The target was a peptide deformylase from an unclassified member of the Elusimicrobiota, an enzyme that removes the formyl group from newly made proteins.

Target sequence: MSLLPIVKMGEPVLRKKTVPVTAFDEALRQILEDMFQTMYAAPGVGLAANQVGLTGRFAVIDVHSEGKRRPMAIINPVIESRSGKIIEEEGCLSIPGFAARIKRSARVRVRAIDQNGLPVVIEGEGLLARCLQHEIDHLNGVFYIDHLSLLQRLRIKREIARRKKSKLF

Starting binder, a 116-residue nanobody: QLQLVESGGGLVQAGGSMRLSCAASGSIDDYLSGWHRQAPGKQRELVAAIYDDRTIYDDSVKGRFTISRDNTKNTVYLQMNSLKVEDTAVYYCARPNPAAYYEPYWGQGTQVTVSS

In silico complex, binder last:
Amino acid sequence: MSLLPIVKMGEPVLRKKTVPVTAFDEALRQILEDMFQTMYAAPGVGLAANQVGLTGRFAVIDVHSEGKRRPMAIINPVIESRSGKIIEEEGCLSIPGFAARIKRSARVRVRAIDQNGLPVVIEGEGLLARCLQHEIDHLNGVFYIDHLSLLQRLRIKREIARRKKSKLF
Amino acid sequence: QLQLVESGGGLVQAGGSMRLSCAASGSIDDYLSGWHRQAPGKQRELVAAIYDDRTIYDDSVKGRFTISRDNTKNTVYLQMNSLKVEDTAVYYCARPNPAAYYEPYWGQGTQVTVSS
Repeated sequence: MSLLPIVKMGEPVLRKKTVPVTAFDEALRQILEDMFQTMYAAPGVGLAANQVGLTGRFAVIDVHSEGKRRPMAIINPVIESRSGKIIEEEGCLSIPGFAARIKRSARVRVRAIDQNGLPVVIEGEGLLARCLQHEIDHLNGVFYIDHLSLLQRLRIKREIARRKKSKLF
Repeated sequence: QLQLVESGGGLVQAGGSMRLSCAASGSIDDYLSGWHRQAPGKQRELVAAIYDDRTIYDDSVKGRFTISRDNTKNTVYLQMNSLKVEDTAVYYCARPNPAAYYEPYWGQGTQVTVSS
């Protein structure tokens, strides 16, 4: 098992829409295992394929509730419905050192494929709903900062550029 | 609000041992803890992580470092044996932050200096 490098904001792969997965084989399962380990090591609760430089439409998630983990892989995910509103502070493994309050749907229903090629429907609330929306955004080339005002987004981008010049990003 | 406090760093001769501690001062469900380090002029990098029944180690520390935790004290440990000069760094503990989603809680860091 190996850790995958996490790609940082500015790399083109993060802005490209991912390509649907059509092969559900042992190679994919090994990549998903490496992504889980990479996510745990960061640490994080979600990781999309393009955050590790891959172009397939998949992500891994493991959110916690009351001491219990909920690990899952979502392949070719689609949000079927959403409702409610939740606003909480959100960051990203590809934008280290930044966070902002982001409005998300409080509940989502996601249709996806699991790592064995079997259909799954995920009913997400709270942290899981936020995580699902965040990772699916990544798979569409969208960062959480894209939901901020233009001024807030430009402020963050300017600071990222400054940190890159100082080799702190 | 969660605060992480590292302790146990300092100066040690190569070949020596040291144990770092990271105590959490707030209440969260905590199933994932990690130690990272940052040497001068380098990016912060993983050292070790613990997640339920699993441990993850960077290849450079496997067999020398052991991560463990005591949930009754809400404390994570890093036992460092057979220390090398290249282990010199500031060591940070980290935990997921459910309130600031994807932005980890980081400790203040503790300096470890390994002299030859």

The site on the target included a helix and loop around Y40 to G46, a loop bearing H64 and R69, and the segment E89 to L93 with the helical residues between L127 and E135. Numbering is sequential along each chain, with no antibody scheme.

All structures and binding outcomes were computed, and none was measured. Each mutant was made from the best design so far, the incumbent, and compared with it.

## D52Q

The CDR2 substitution D52Q greatly reduced predicted binding. D52 had formed a salt bridge with target R69, which a neutral amide cannot reproduce. The charge probably mattered, although the mutant could not be placed reliably on the target.

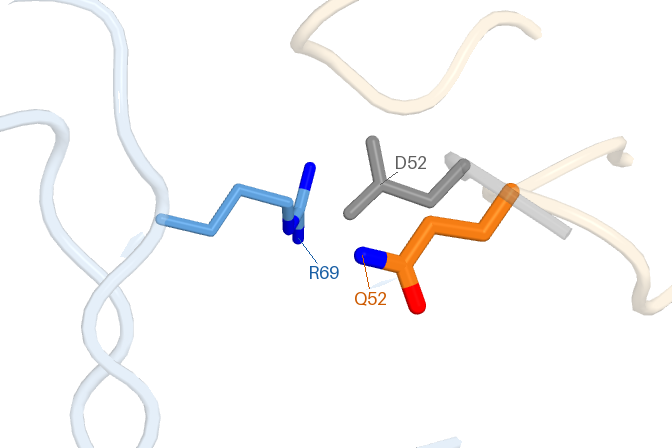
D52Q beside target R69, with the old side chain in gray, the new one in orange and the target in blue. These views use one predicted model apiece and draw its polar contacts as dashes; a bond that most other predictions lack is treated as absent in the text.

## Y102N

With Y102N in CDR3, the modelled interaction became much stronger, and this mutant became the incumbent. Tyrosine had lain against target G46, G91, C92 and H134 and hydrogen-bonded to E135. Asparagine instead bonded to the backbone of target V45 and G46, suggesting that a short amide suited this loop better than a bulky ring.

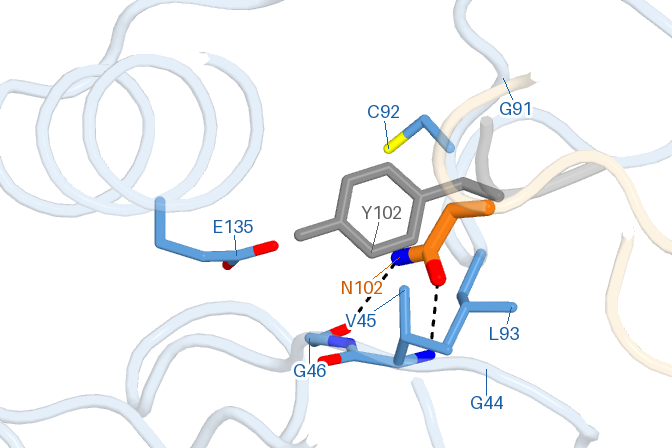
Y102N among target V45, G46, C92 and E135.

## Y101R

At the neighbouring position, Y101R was predicted to bind worse. Arginine replaced tyrosine's hydrogen bond to target E135 with a salt bridge and also bonded to H134. These gains apparently did not offset the loss of packing against target V45 and of a main-chain hydrogen bond with E89.

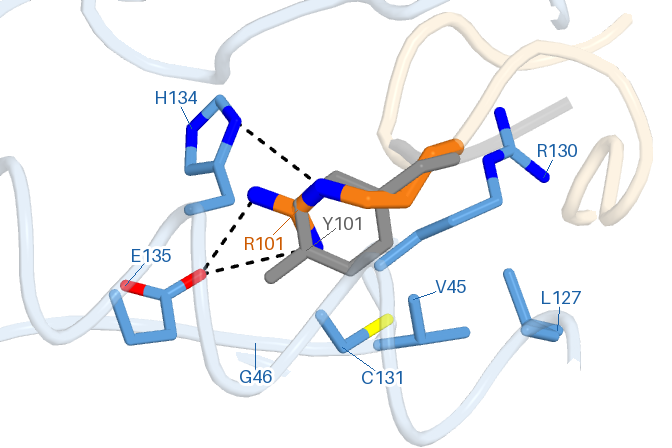
Y101R with target V45, H134 and E135.

## Y101N

Y101N also weakened the modelled interaction. The smaller residue retained contact with target E90 and the backbone of G91, but gave up the E89 backbone bond and the ring's contacts with V45, L127, C131, H134 and E135.

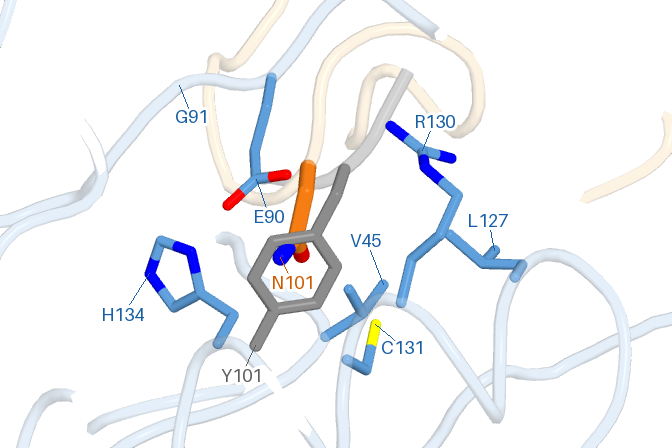
Y101N near target E90, G91 and C131.

## E103A

E103A, also in CDR3, improved predicted binding and was carried forward. The glutamate had sat close to target E89, whereas alanine only grazed target E90, G91 and A99. Since it added so little contact, relief of repulsion between negative charges was the likely benefit.

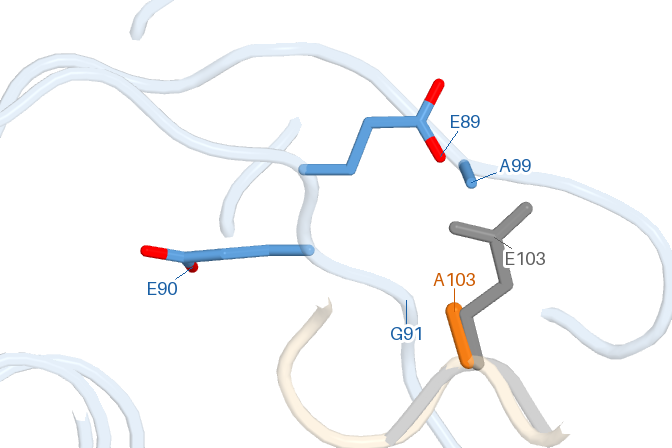
E103A beside target E89, E90, G91 and A99.

## Y101P and A103R

The double mutant Y101P/A103R was expected to be a much weaker binder. R103 formed a salt bridge with target E89, but P101 lost the backbone bond to that residue and the contacts with target E90, H134 and E135. This mutant alone could not apportion the cost.

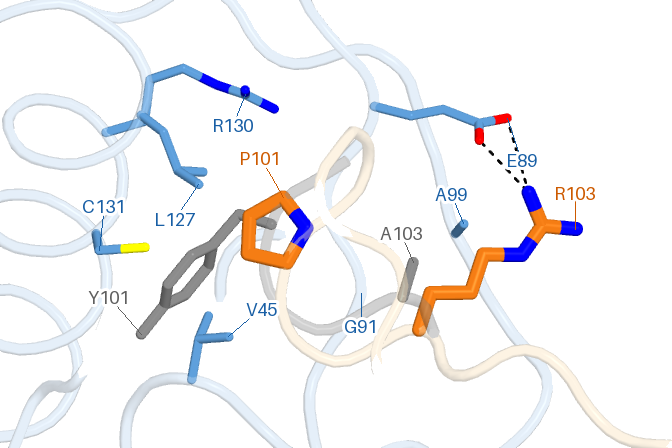
Y101P and A103R with target V45, E89 and A99.

## Y31E

The modelled interface deteriorated sharply with Y31E in CDR1. Tyrosine had rested against target H64 and hydrogen-bonded to the backbone of D62. Glutamate did neither and merely brushed target R69, so a nearby opposite charge seemed a poor exchange for the ring.

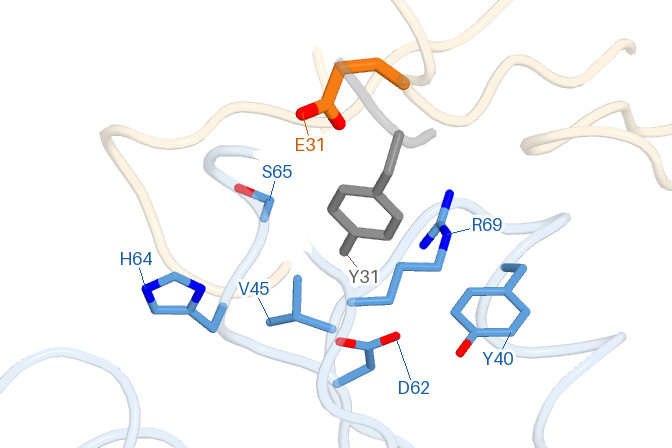
Y31E near target D62, H64 and R69.

## P98L and Y101P

Combining P98L and Y101P in CDR3 reduced predicted binding greatly. Like the proline it replaced, L98 made only glancing contact. P101 lay against target V45, L127, R130 and C131, but again lacked tyrosine's hydrogen bonds to E89 and E135.

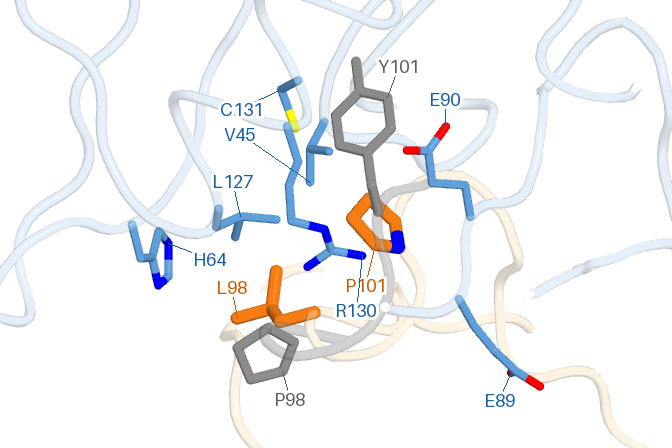
P98L and Y101P with target V45, H64 and L127.

## Y101F

Y101F was expected to be a weaker binder. Phenylalanine preserved most of the ring's packing, but had no hydroxyl to offer target E135. The backbone bond to target E89 also disappeared, suggesting that even this conservative substitution altered how the loop sat.

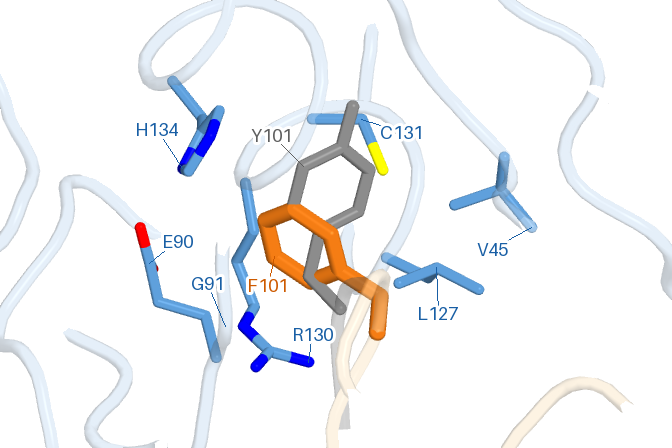
Y101F among target V45, E90, C131 and H134.

## Y51M

The CDR2 mutant Y51M was predicted to bind far worse. Both residues lay against target Y40, but a flexible methionine may have matched that aromatic surface less well than a flat ring. Elsewhere, binder D52 stopped packing against target R69, and binder Q43 lost its hydrogen bond to target F169.

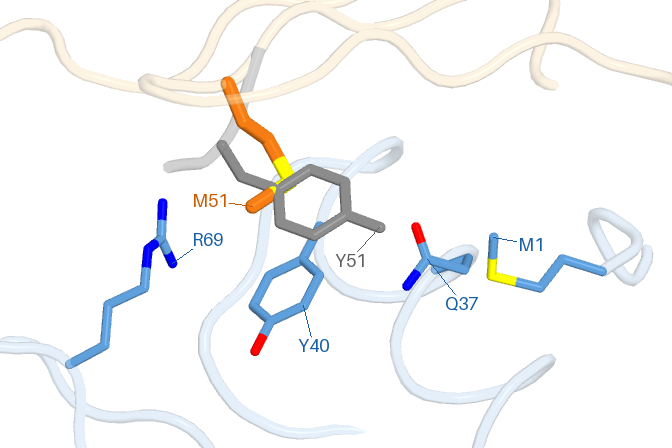
Y51M beside target Q37, Y40 and R69.

## D29T and A100N

Together, D29T in CDR1 and A100N in CDR3 weakened the modelled interaction. Threonine lost aspartate's hydrogen bond to target H64 and found no stable partner, while N100 touched target E89 as alanine had. The lost bond was a plausible cause, but neither substitution was tested alone.

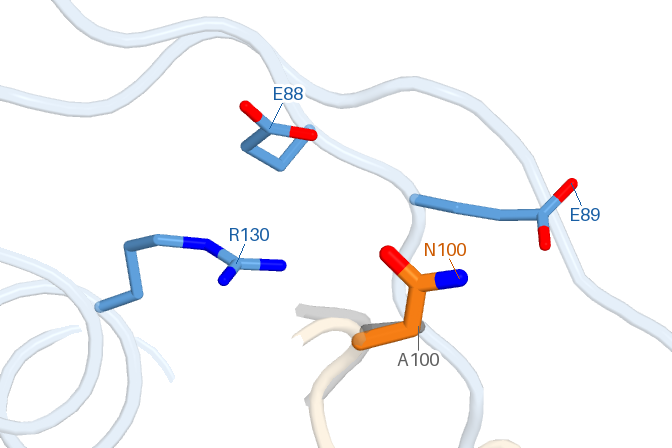
A100N near target E88, E89 and R130.

## N102R

Predicted binding fell steeply with N102R. Arginine formed a salt bridge with target E135 and hydrogen bonds to target Q51 and H134. It kept the bond to the target's G46 backbone but lost that to V45. Like the original tyrosine, it reached the helix and fared worse than asparagine, suggesting that a compact fit against the loop mattered more than reach.

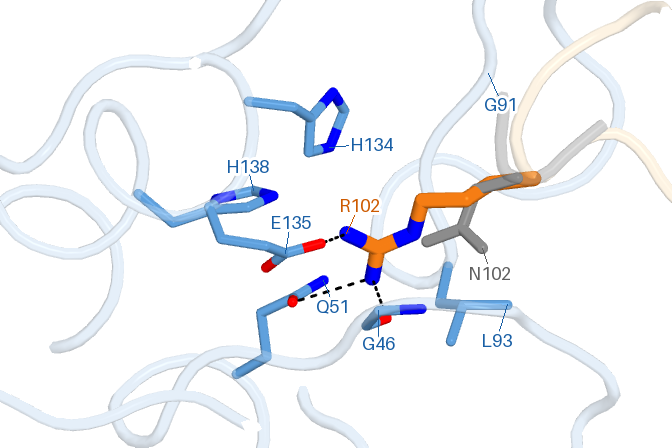
N102R with target G46, Q51, H134 and E135.

## Y101P

On its own, Y101P was predicted to bind worse. Proline, which has no backbone NH and restricts the chain's shape, touched target V45 and L127 but made no backbone bond to E89 or G91. The decline was smaller than in the earlier double mutants, implying that A103R and P98L had each added a cost alongside proline.

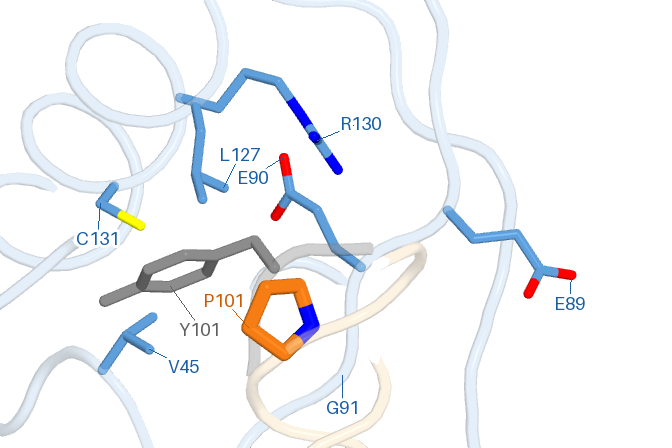
Y101P near target V45, E89, G91 and L127.

## D29S and A103I

D29S with A103I left predicted binding essentially unchanged, and the incumbent stayed. Serine lost the hydrogen bond to target H64, while isoleucine packed more fully than alanine against target E89, E90, G91 and A99. The effects may have cancelled, or both may have been small.

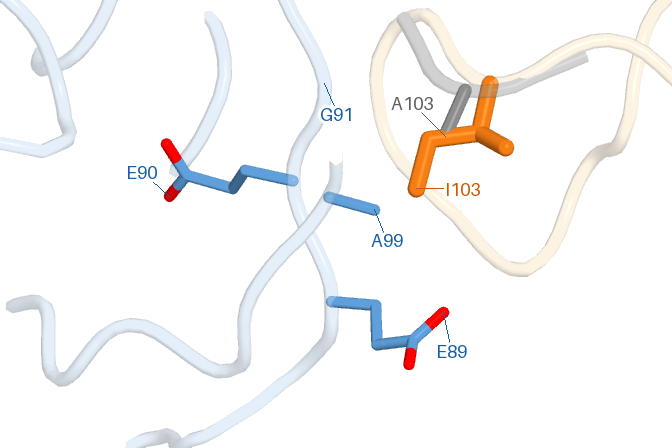
A103I beside target E89, E90, G91 and A99.

## L32P and Y101I

With L32P in CDR1 and Y101I in CDR3, the modelled interface improved, and both were carried forward. P32 retained leucine's contact with target Y40 but not with P43. I101 lost the hydrogen bond to target E135, yet kept the backbone bonds to E89 and G91 while nestling against E90, R130, C131 and H134. The gain could not be assigned to either substitution alone.

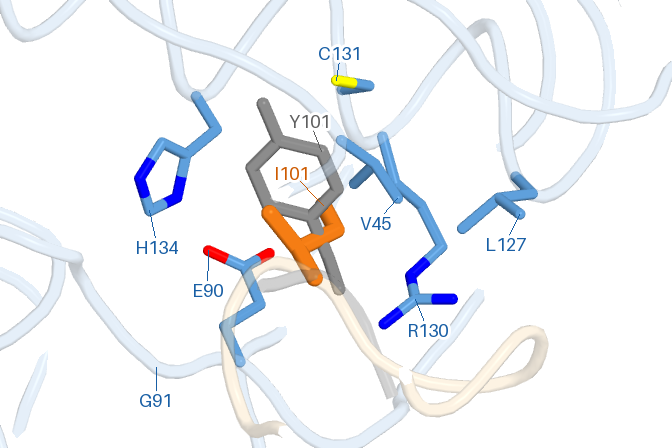
Y101I among target E90, G91, R130, C131 and H134.

## I56S

I56S in CDR2 made the modelled interaction much weaker. Isoleucine had spanned target L3 and Q37, whereas serine reached only L3. The small polar side chain probably buried too little of this surface.

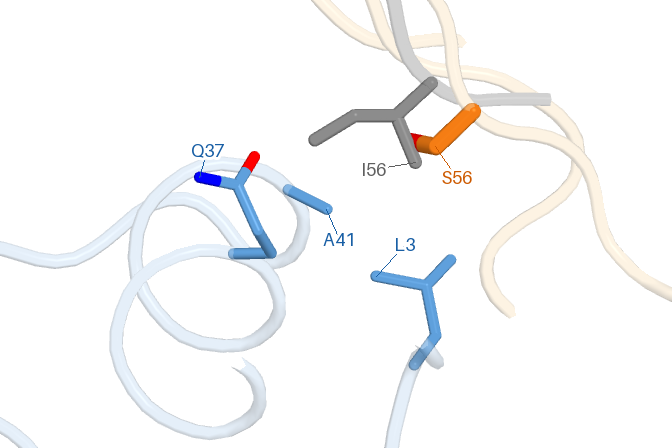
I56S with target L3, Q37 and A41.

## I101F

I101F reduced predicted binding. The ring added contacts with target V45 and L127, but the backbone bond to target E89 was lost. That bond was absent in every unfavorable variant at this position, which suggested that the seating of the main chain counted for more than extra packing.

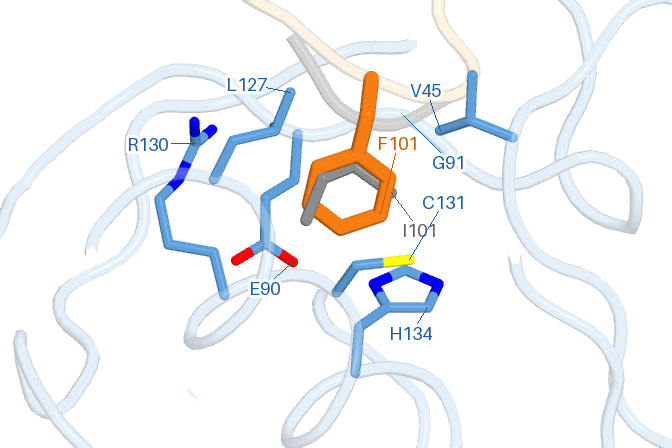
I101F near target V45, G91, L127 and H134.

## The preferred design and its interface

The best design carried L32P, Y101I, Y102N and E103A. It was expected to be a much stronger binder than the start, and its interface was predicted with confidence.

Final sequence: QLQLVESGGGLVQAGGSMRLSCAASGSIDDYPSGWHRQAPGKQRELVAAIYDDRTIYDDSVKGRFTISRDNTKNTVYLQMNSLKVEDTAVYYCARPNPAAINAPYWGQGTQVTVSS

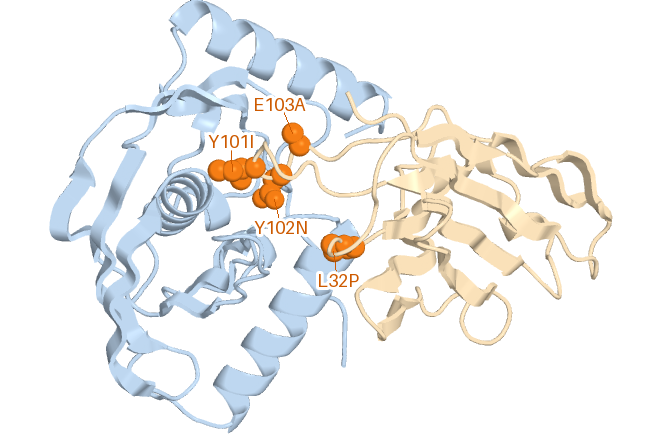
The whole final complex, with the target in pale blue, the binder in pale orange and side chains that differ from the start as orange spheres.

The predictions favored a CDR3 that hydrogen-bonded to the target's backbone. Binder position 101 needed a residue that packed against the helix while pairing with target E89 and G91, as tyrosine did, and as isoleucine did alongside P32. Position 102 preferred a short amide against target V45 and G46, and position 103 an uncharged side chain beside target E89. Outside CDR3, the models favored tyrosines at binder positions 31 and 51 against target H64 and Y40, an acid at 52 opposite target R69, and a hydrophobic residue at 56 against target L3 and Q37.

On these predictions, the choices to avoid were arginine, asparagine, proline or phenylalanine at 101, bulky residues at 102, and a negative charge at 103. New salt bridges did not rescue any mutant that had given up a hydrogen bond to the target's backbone.